The target is 3-mercaptopyruvate sulfurtransferase SseA from Bacillales.

Target sequence: MQDVQQASASGSVVLIDSRYARRYAGLEEPIDAKAGHIPGAVNYFWKDVLNADGRWSGVDALEERFVKLGKDDAIIVYCGSGVSACPNVIALEEAGYTNVKLYSGSWSDWISYEENAVAIGNAEAHKDV

Starting nanobody, numbered sequentially along the chain: QVQLQESGGGLVQAGGSLRLSCAASGNIYRIEGAGWYRQAPGKERELVAGIFGLDLIFYADSVKGRFTISRDNAKNTVYLQMNSLKPEDTAVYYCAVAALLYEHPDDDYEYWGQGTQVTVSS

Predicted structure:
Amino acid sequence: MQDVQQASASGSVVLIDSRYARRYAGLEEPIDAKAGHIPGAVNYFWKDVLNADGRWSGVDALEERFVKLGKDDAIIVYCGSGVSACPNVIALEEAGYTNVKLYSGSWSDWISYEENAVAIGNAEAHKDV
Amino acid sequence: QVQLQESGGGLVQAGGSLRLSCAASGNIYRIEGAGWYRQAPGKERELVAGIFGLDLIFYADSVKGRFTISRDNAKNTVYLQMNSLKPEDTAVYYCAVAALLYEHPDDDYEYWGQGTQVTVSS
Repeated sequence: MQDVQQASASGSVVLIDSRYARRYAGLEEPIDAKAGHIPGAVNYFWKDVLNADGRWSGVDALEERFVKLGKDDAIIVYCGSGVSACPNVIALEEAGYTNVKLYSGSWSDWISYEENAVAIGNAEAHKDV
Repeated sequence: QVQLQESGGGLVQAGGSLRLSCAASGNIYRIEGAGWYRQAPGKERELVAGIFGLDLIFYADSVKGRFTISRDNAKNTVYLQMNSLKPEDTAVYYCAVAALLYEHPDDDYEYWGQGTQVTVSS
């Protein structure tokens, strides 16, 4: 959690929010007490590692998906409570990203601390290609 | 609104087998992903096996070739077949799912079981 606080404040580490876009934006939150995302996080919905058939997209598609990220960037991936971030971690590692970590506590842990800020909206839009 | 019921844990001798089951109940439209995690005393929780979408399957290196994850979508149930068990596999095993609910069919939500103890004696 402290590494994520530093990453959010500095912008030196890529934070990936693996949740659905409406939860990332703060438009919908039926589970957790606060809506939104970790400030500075970019949204990569975890199911987008799958193609339309629900099958694994393959390395070439995943490299294109993550093309904006440097292969040596420090990357921290999170979701709601640590389950659906794993496909993004697997996909990044398969695409050759070497410094990928999971924030297992994820959004639920982040919002349990009052000092942790929240962000809403699509402050940093990204697009899967 | 979603509840997970884990079963199949217990005490087993090294080299033995157990099958863990995780039955999900509630207002579930579809399970999009599921995983089995374990936590040994003094260790962090680790992903042991996961199944996401139709064919994205993951196993930790320490269990490859010994454990098999599977699911029965008709029963909303996820399984972990554990063969050739070792004392190092001793842990509390947690089921977790990412599920679509009928009232939120475009967004999956994460749910965790309470854990089931697996103890492998030498």

All structures and binding outcomes here are computed predictions, not measurements.

Leu54Tyr + Asp55Tyr + Leu100Tyr has a predicted cost for complex formation. In CDR2, Leu54 makes a backbone hydrogen bond with target Gly54, and Asp55 hydrogen-bonds to the backbone of target Trp56. The tyrosines lose both bonds, which probably outweighs the one that CDR3 Tyr100 gains with target Lys47. The starting design remains the incumbent.

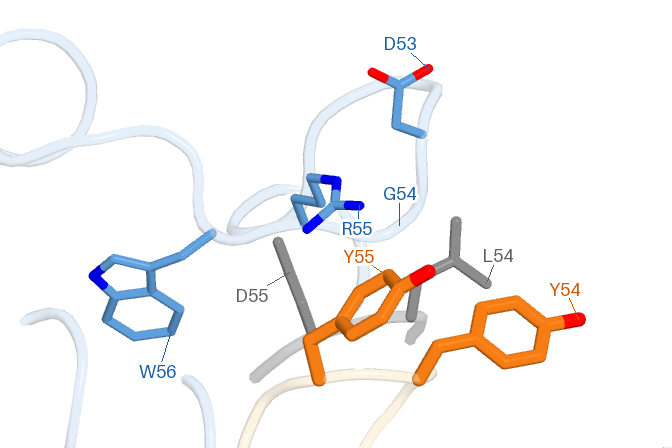
Asp55Tyr and Leu54Tyr beside target Asp53, Gly54, Arg55 and Trp56, with old side chains in gray, new ones in orange and target residues in blue. Here and below, any dashes link polar atoms that lie close in one sampled model; a bond that most other predictions lack is treated as absent in the text.

The Asp55Glu + Ala98Arg + Asp107Phe mutant is predicted to be detrimental and is dropped. Glu55 keeps the bond to target Trp56 and adds a salt bridge with target Arg55. In CDR3, Phe107 removes a like-charge pairing with target Glu28, but Arg98 creates another with target Arg23, a possible source of the loss.

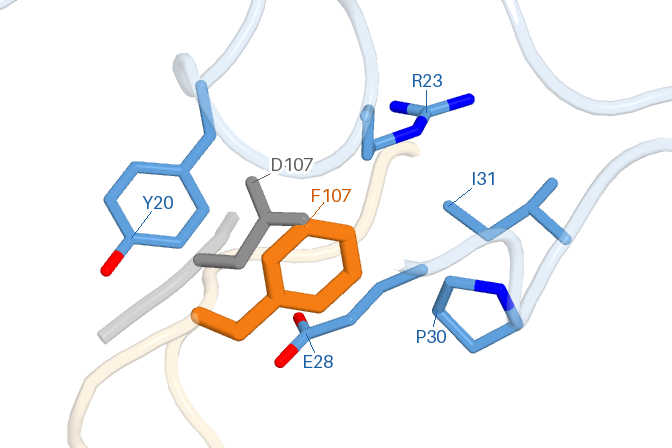
Asp107Phe with target Tyr20, Arg23, Glu28, Pro30 and Ile31.

The Ala98Arg single mutant also loses predicted affinity. Alanine only grazes target Trp46 and Val83, whereas arginine packs against Trp46 and hydrogen-bonds to target Ser84. However, its positive charge lies near target Arg23, and binder Asp108 stops packing on Trp46. Repulsion and crowding plausibly outweigh the new contacts.

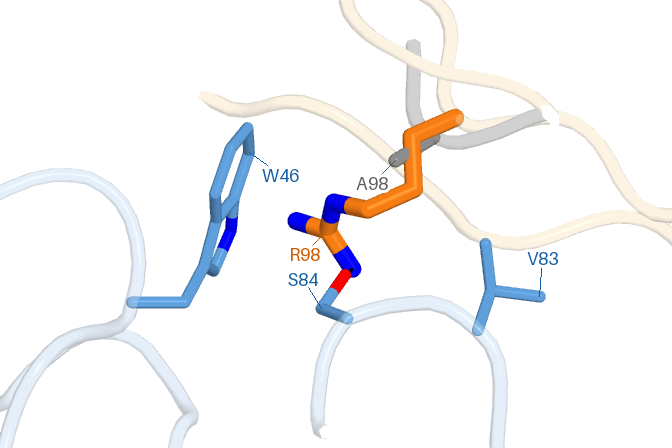
Ala98Arg with target Trp46, Val83 and Ser84.

For Asp107Glu + Glu110Val, modelled binding is weaker than the incumbent's. Glu107 gains a salt bridge with target Arg23. Glu110, however, hydrogen-bonds to the backbone and side chains of target Ser81 and Ser84, and valine retains only the packing on target Val83. This loop offers hydrogen-bond donors well suited to a carboxylate, so leaving them unpaired is the likelier cause.

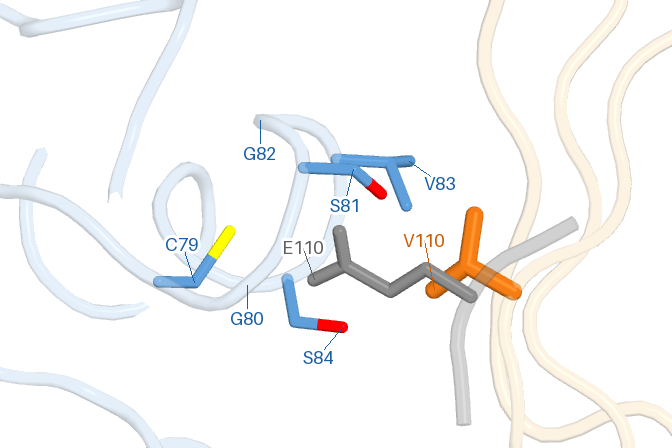
Glu110Val beside the target segment from Cys79 to Ser84.

Phe52Arg + Gly53Lys + Leu56Phe brings a large predicted loss in complex formation, and no reliable binding arrangement emerges. In the incumbent, CDR2 Phe52 and Leu56 together cover target Trp46, Trp56, Cys86, Pro87 and Ile90. Added charge and bulk probably suit this nonpolar surface poorly, although no single mutation can be blamed.

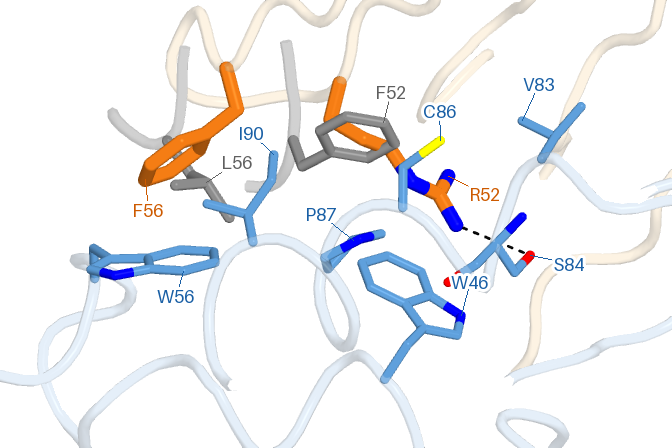
Phe52Arg and Leu56Phe with target Trp46, Trp56, Cys86, Pro87 and Ile90.

Pro105Thr is predicted to be beneficial and becomes the incumbent. The CDR3 proline has no stable target contact, and threonine only brushes target Tyr20. The gains lie in the neighboring binder residues: Asp106 packs on target Phe45 and makes a backbone hydrogen bond to target Lys47, while Asp107 forms a salt bridge with target Arg23. Removing proline's backbone constraint may let the loop settle more closely.

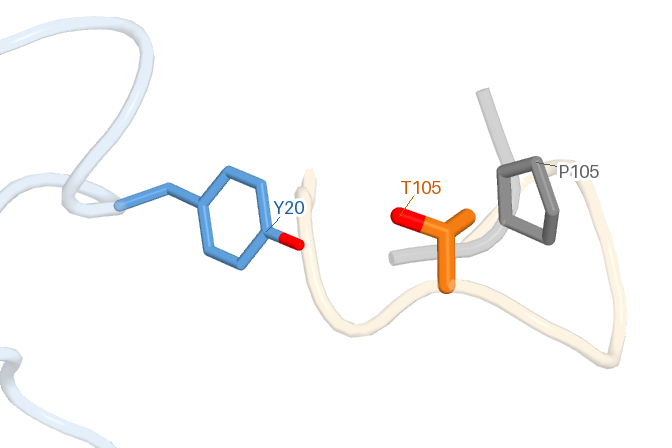
Pro105Thr beside target Tyr20.

The Leu56Gln + Phe58His mutant gains predicted affinity, and both CDR2 mutations are carried forward. Gln56 still packs on target Trp56 and exchanges leucine's contact with target Pro87 for a hydrogen bond to target Glu94. His58 packs on target Ile90 as phenylalanine does, while binder Phe52 loses contact with target Trp46. Polar side chains may suit this edge of the nonpolar patch, but their separate contributions are unresolved.

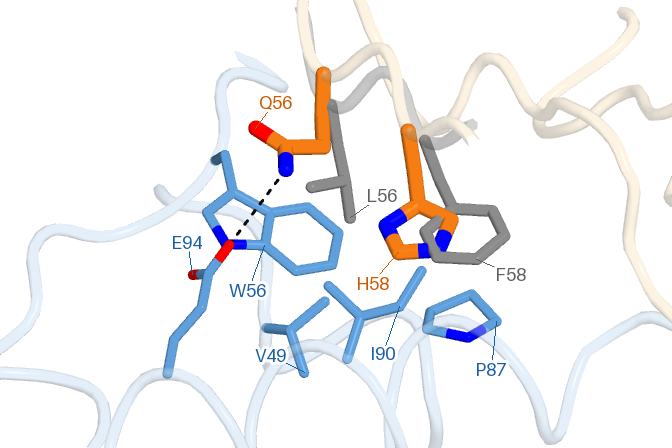
Leu56Gln and Phe58His with target Trp56, Pro87, Ile90 and Glu94.

With Glu32Leu + Gly33Ala + Asp108Pro, modelled binding improves on the incumbent, which this mutant replaces. In CDR1, Leu32 keeps the packing on target Trp46 and Lys47, and Ala33 packs on Trp46, which glycine only skims. CDR3 Pro108 lies against target Phe45 and Trp46. Glu32 and Asp108 give up their salt bridges with Lys47, and Asp108 its hydrogen bonds to target Arg23 and Trp46. Binder Asp106 also loses its Phe45 contact and backbone bond to Lys47.

Elsewhere in the binder, Ala98 now packs on target Trp46, Phe52 packs on target Cys86, and framework Arg45 hydrogen-bonds to the backbone of target Ser81. Fuller nonpolar coverage of Trp46 appears to repay the lost polar contacts, with the credit belonging to the mutations as a set.

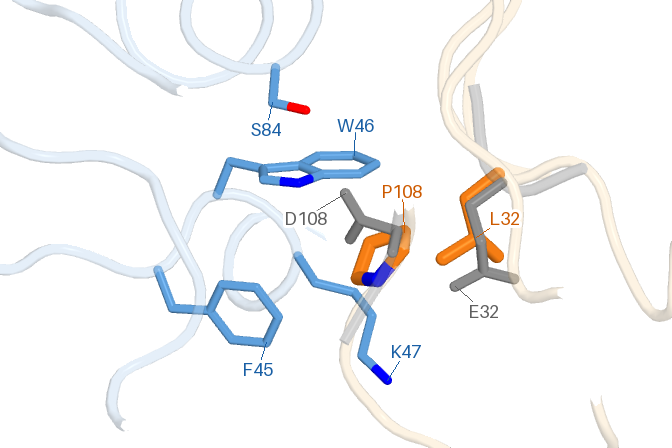
Asp108Pro and Glu32Leu with target Phe45, Trp46, Lys47 and Ser84.

Phe52Gln + Asp107Gly causes a large predicted loss in complex formation and is discarded. The binder adopts a different pose, with Gln52 against target Leu102 and Gly107 just reaching target Trp46. Phe52's packing on target Trp56, Cys86, Pro87 and Ile90 is gone, as is the salt bridge from Asp107 to target Arg23. Either loss could unsettle the original arrangement.

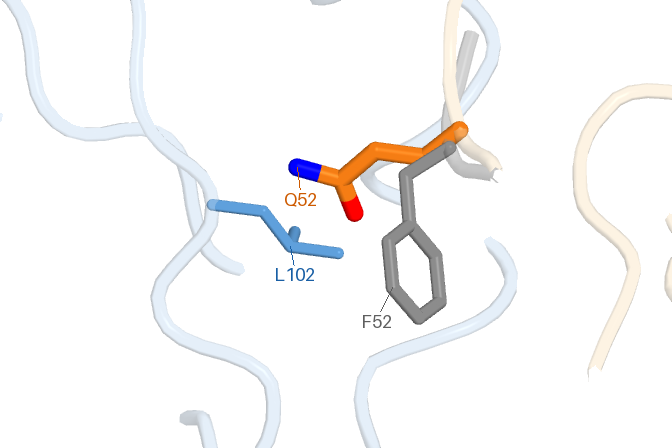
Phe52Gln near target Leu102, with the old binder laid onto the new pose.

The Asp55Gly + Tyr109Phe mutant is predicted to be strongly detrimental. In the incumbent, Asp55 forms a salt bridge with target Arg55 as well as its bond to the target Trp56 backbone, and CDR3 Tyr109 packs on target Pro30 and Ile31. The pose changes, and neither replacement keeps a stable contact. Since phenylalanine preserves the ring, removal of the carboxylate seems the likelier cause.

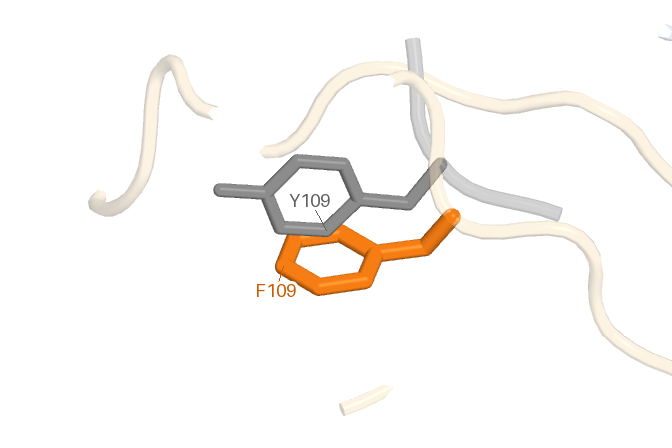
Tyr109Phe with the old binder laid onto the new pose, where no target residue is close enough to be drawn.

The Asp55Tyr single mutant loses much of its predicted affinity. The binder shifts, leaving Tyr55 against target Glu93, without the aspartate's bonds to target Arg55 and Trp56. This mutation is sufficient to disrupt the modelled complex, which suggests that the carboxylate helps hold CDR2 in place.

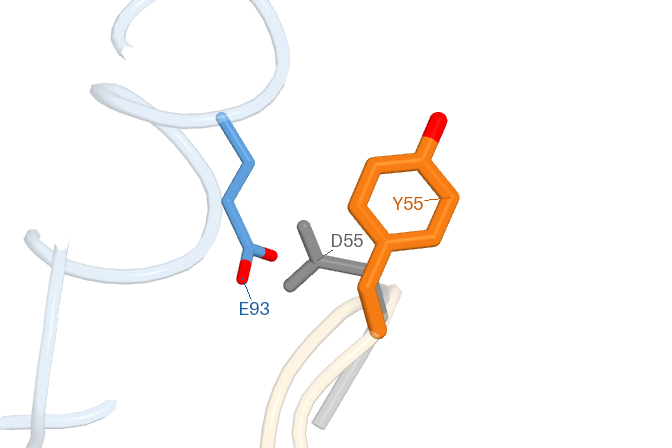
Asp55Tyr near target Glu93, with the old binder laid onto the new pose.

For Leu32Ile, modelled binding falls below the incumbent's, so leucine stays. Both side chains pack on target Trp46 and Lys47, and the only other change is that binder Asp107 stops packing on target Arg23. Branching nearer the backbone may fit less well, but the contacts offer no clear explanation.

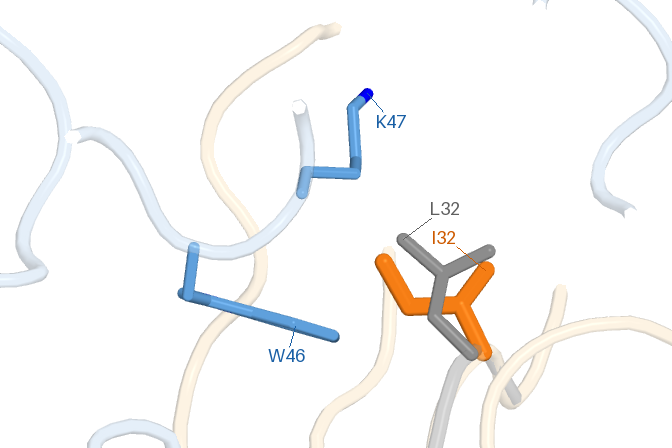
Leu32Ile with target Trp46 and Lys47.

Asp55Gln + His58Phe carries a large predicted cost for complex formation. In an altered pose, Gln55 lies against target Glu93 and Phe58 no longer reaches target Ile90. Phenylalanine packs on Ile90 in earlier incumbents, so suspicion falls mainly on position 55, where a neutral amide cannot form the salt bridge with target Arg55.

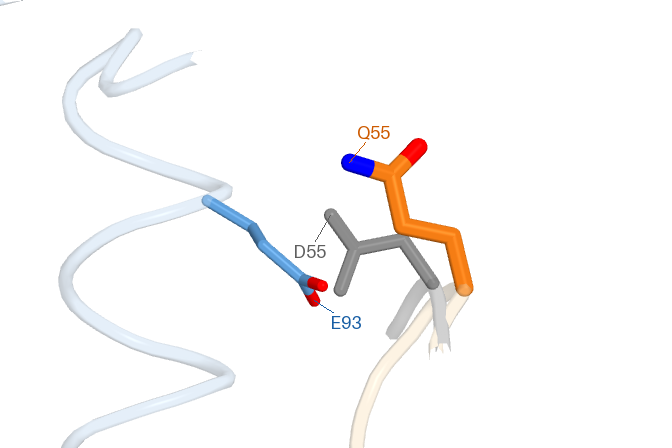
Asp55Gln near target Glu93, with the old binder laid onto the new pose.

Gly53Glu + Asp106Met + Glu110Asp is predicted to be strongly detrimental and yields no dependable pose. Position 53 gains a charged side chain where glycine passes close to target Leu50 and Gly54. Methionine cannot reproduce Asp106's salt bridge with target Lys47, and Asp110 may be too short to bond with target Ser81 and Ser84. Any of these could contribute.

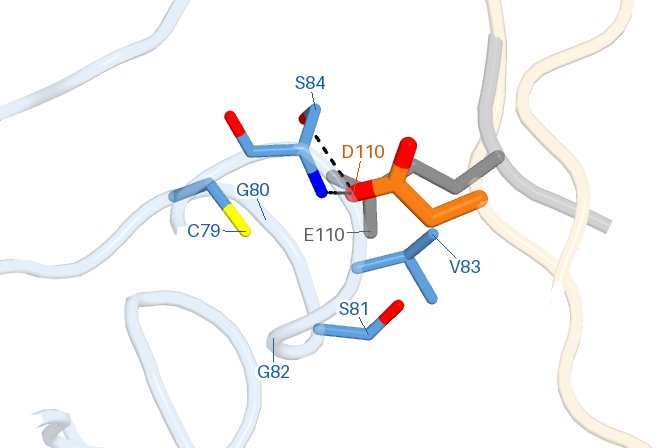
Glu110Asp beside the target segment from Cys79 to Ser84.

The Asp55Tyr + His58Tyr mutant shows a large drop in predicted affinity and is not retained. The pose again changes, with Tyr55 on target Glu93 instead of Arg55 and Trp56, and Tyr58 away from target Ile90. This resembles Asp55Tyr alone, so the second tyrosine provides no evident rescue.

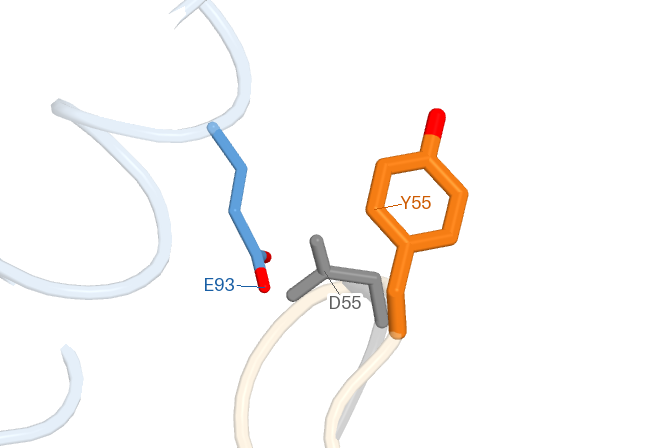
Asp55Tyr near target Glu93, with the old binder laid onto the new pose.

The best design overall carries Glu32Leu + Gly33Ala + Leu56Gln + Phe58His + Pro105Thr + Asp108Pro. It is predicted to bind far better than the starting nanobody, through a confidently modelled interface.

Final sequence: QVQLQESGGGLVQAGGSLRLSCAASGNIYRILAAGWYRQAPGKERELVAGIFGLDQIHYADSVKGRFTISRDNAKNTVYLQMNSLKPEDTAVYYCAVAALLYEHTDDPYEYWGQGTQVTVSS

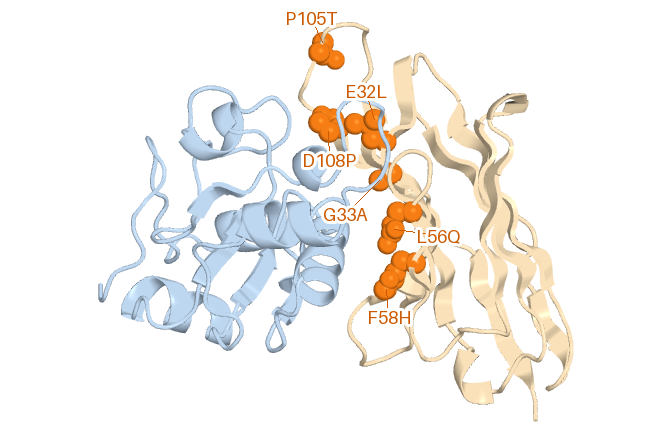
The whole final complex, with the target in pale blue, the binder in pale orange and side chains that differ from the start as orange spheres.

Against this target, the predictions favor nonpolar packing held in place by acidic side chains. Target Trp46 is covered by binder Leu32, Ala33, Ala98 and Pro108. The patch formed by target Trp56, Cys86, Pro87 and Ile90 takes the aromatic ring of binder Phe52, with polar Gln56 and His58 at its edge and framework Tyr37 and Leu47 against Cys86. Binder Tyr109 covers target Pro30 and Ile31.

The best-supported polar requirement is binder Asp55, which engages target Arg55 and the Trp56 backbone, next to the backbone bond from binder Leu54 to target Gly54. The predictions also favor Glu110 at the target's Ser81 to Ser84 loop, Asp106 and Asp107 opposite target Lys47 and Arg23, and threonine over proline at binder position 105. On single-mutation evidence, they disfavor tyrosine at 55, arginine at 98 and isoleucine at 32. Combined mutants argue less directly against other neutral residues at 55, polar residues at 52, charged residues at 53 and shorter side chains at 110.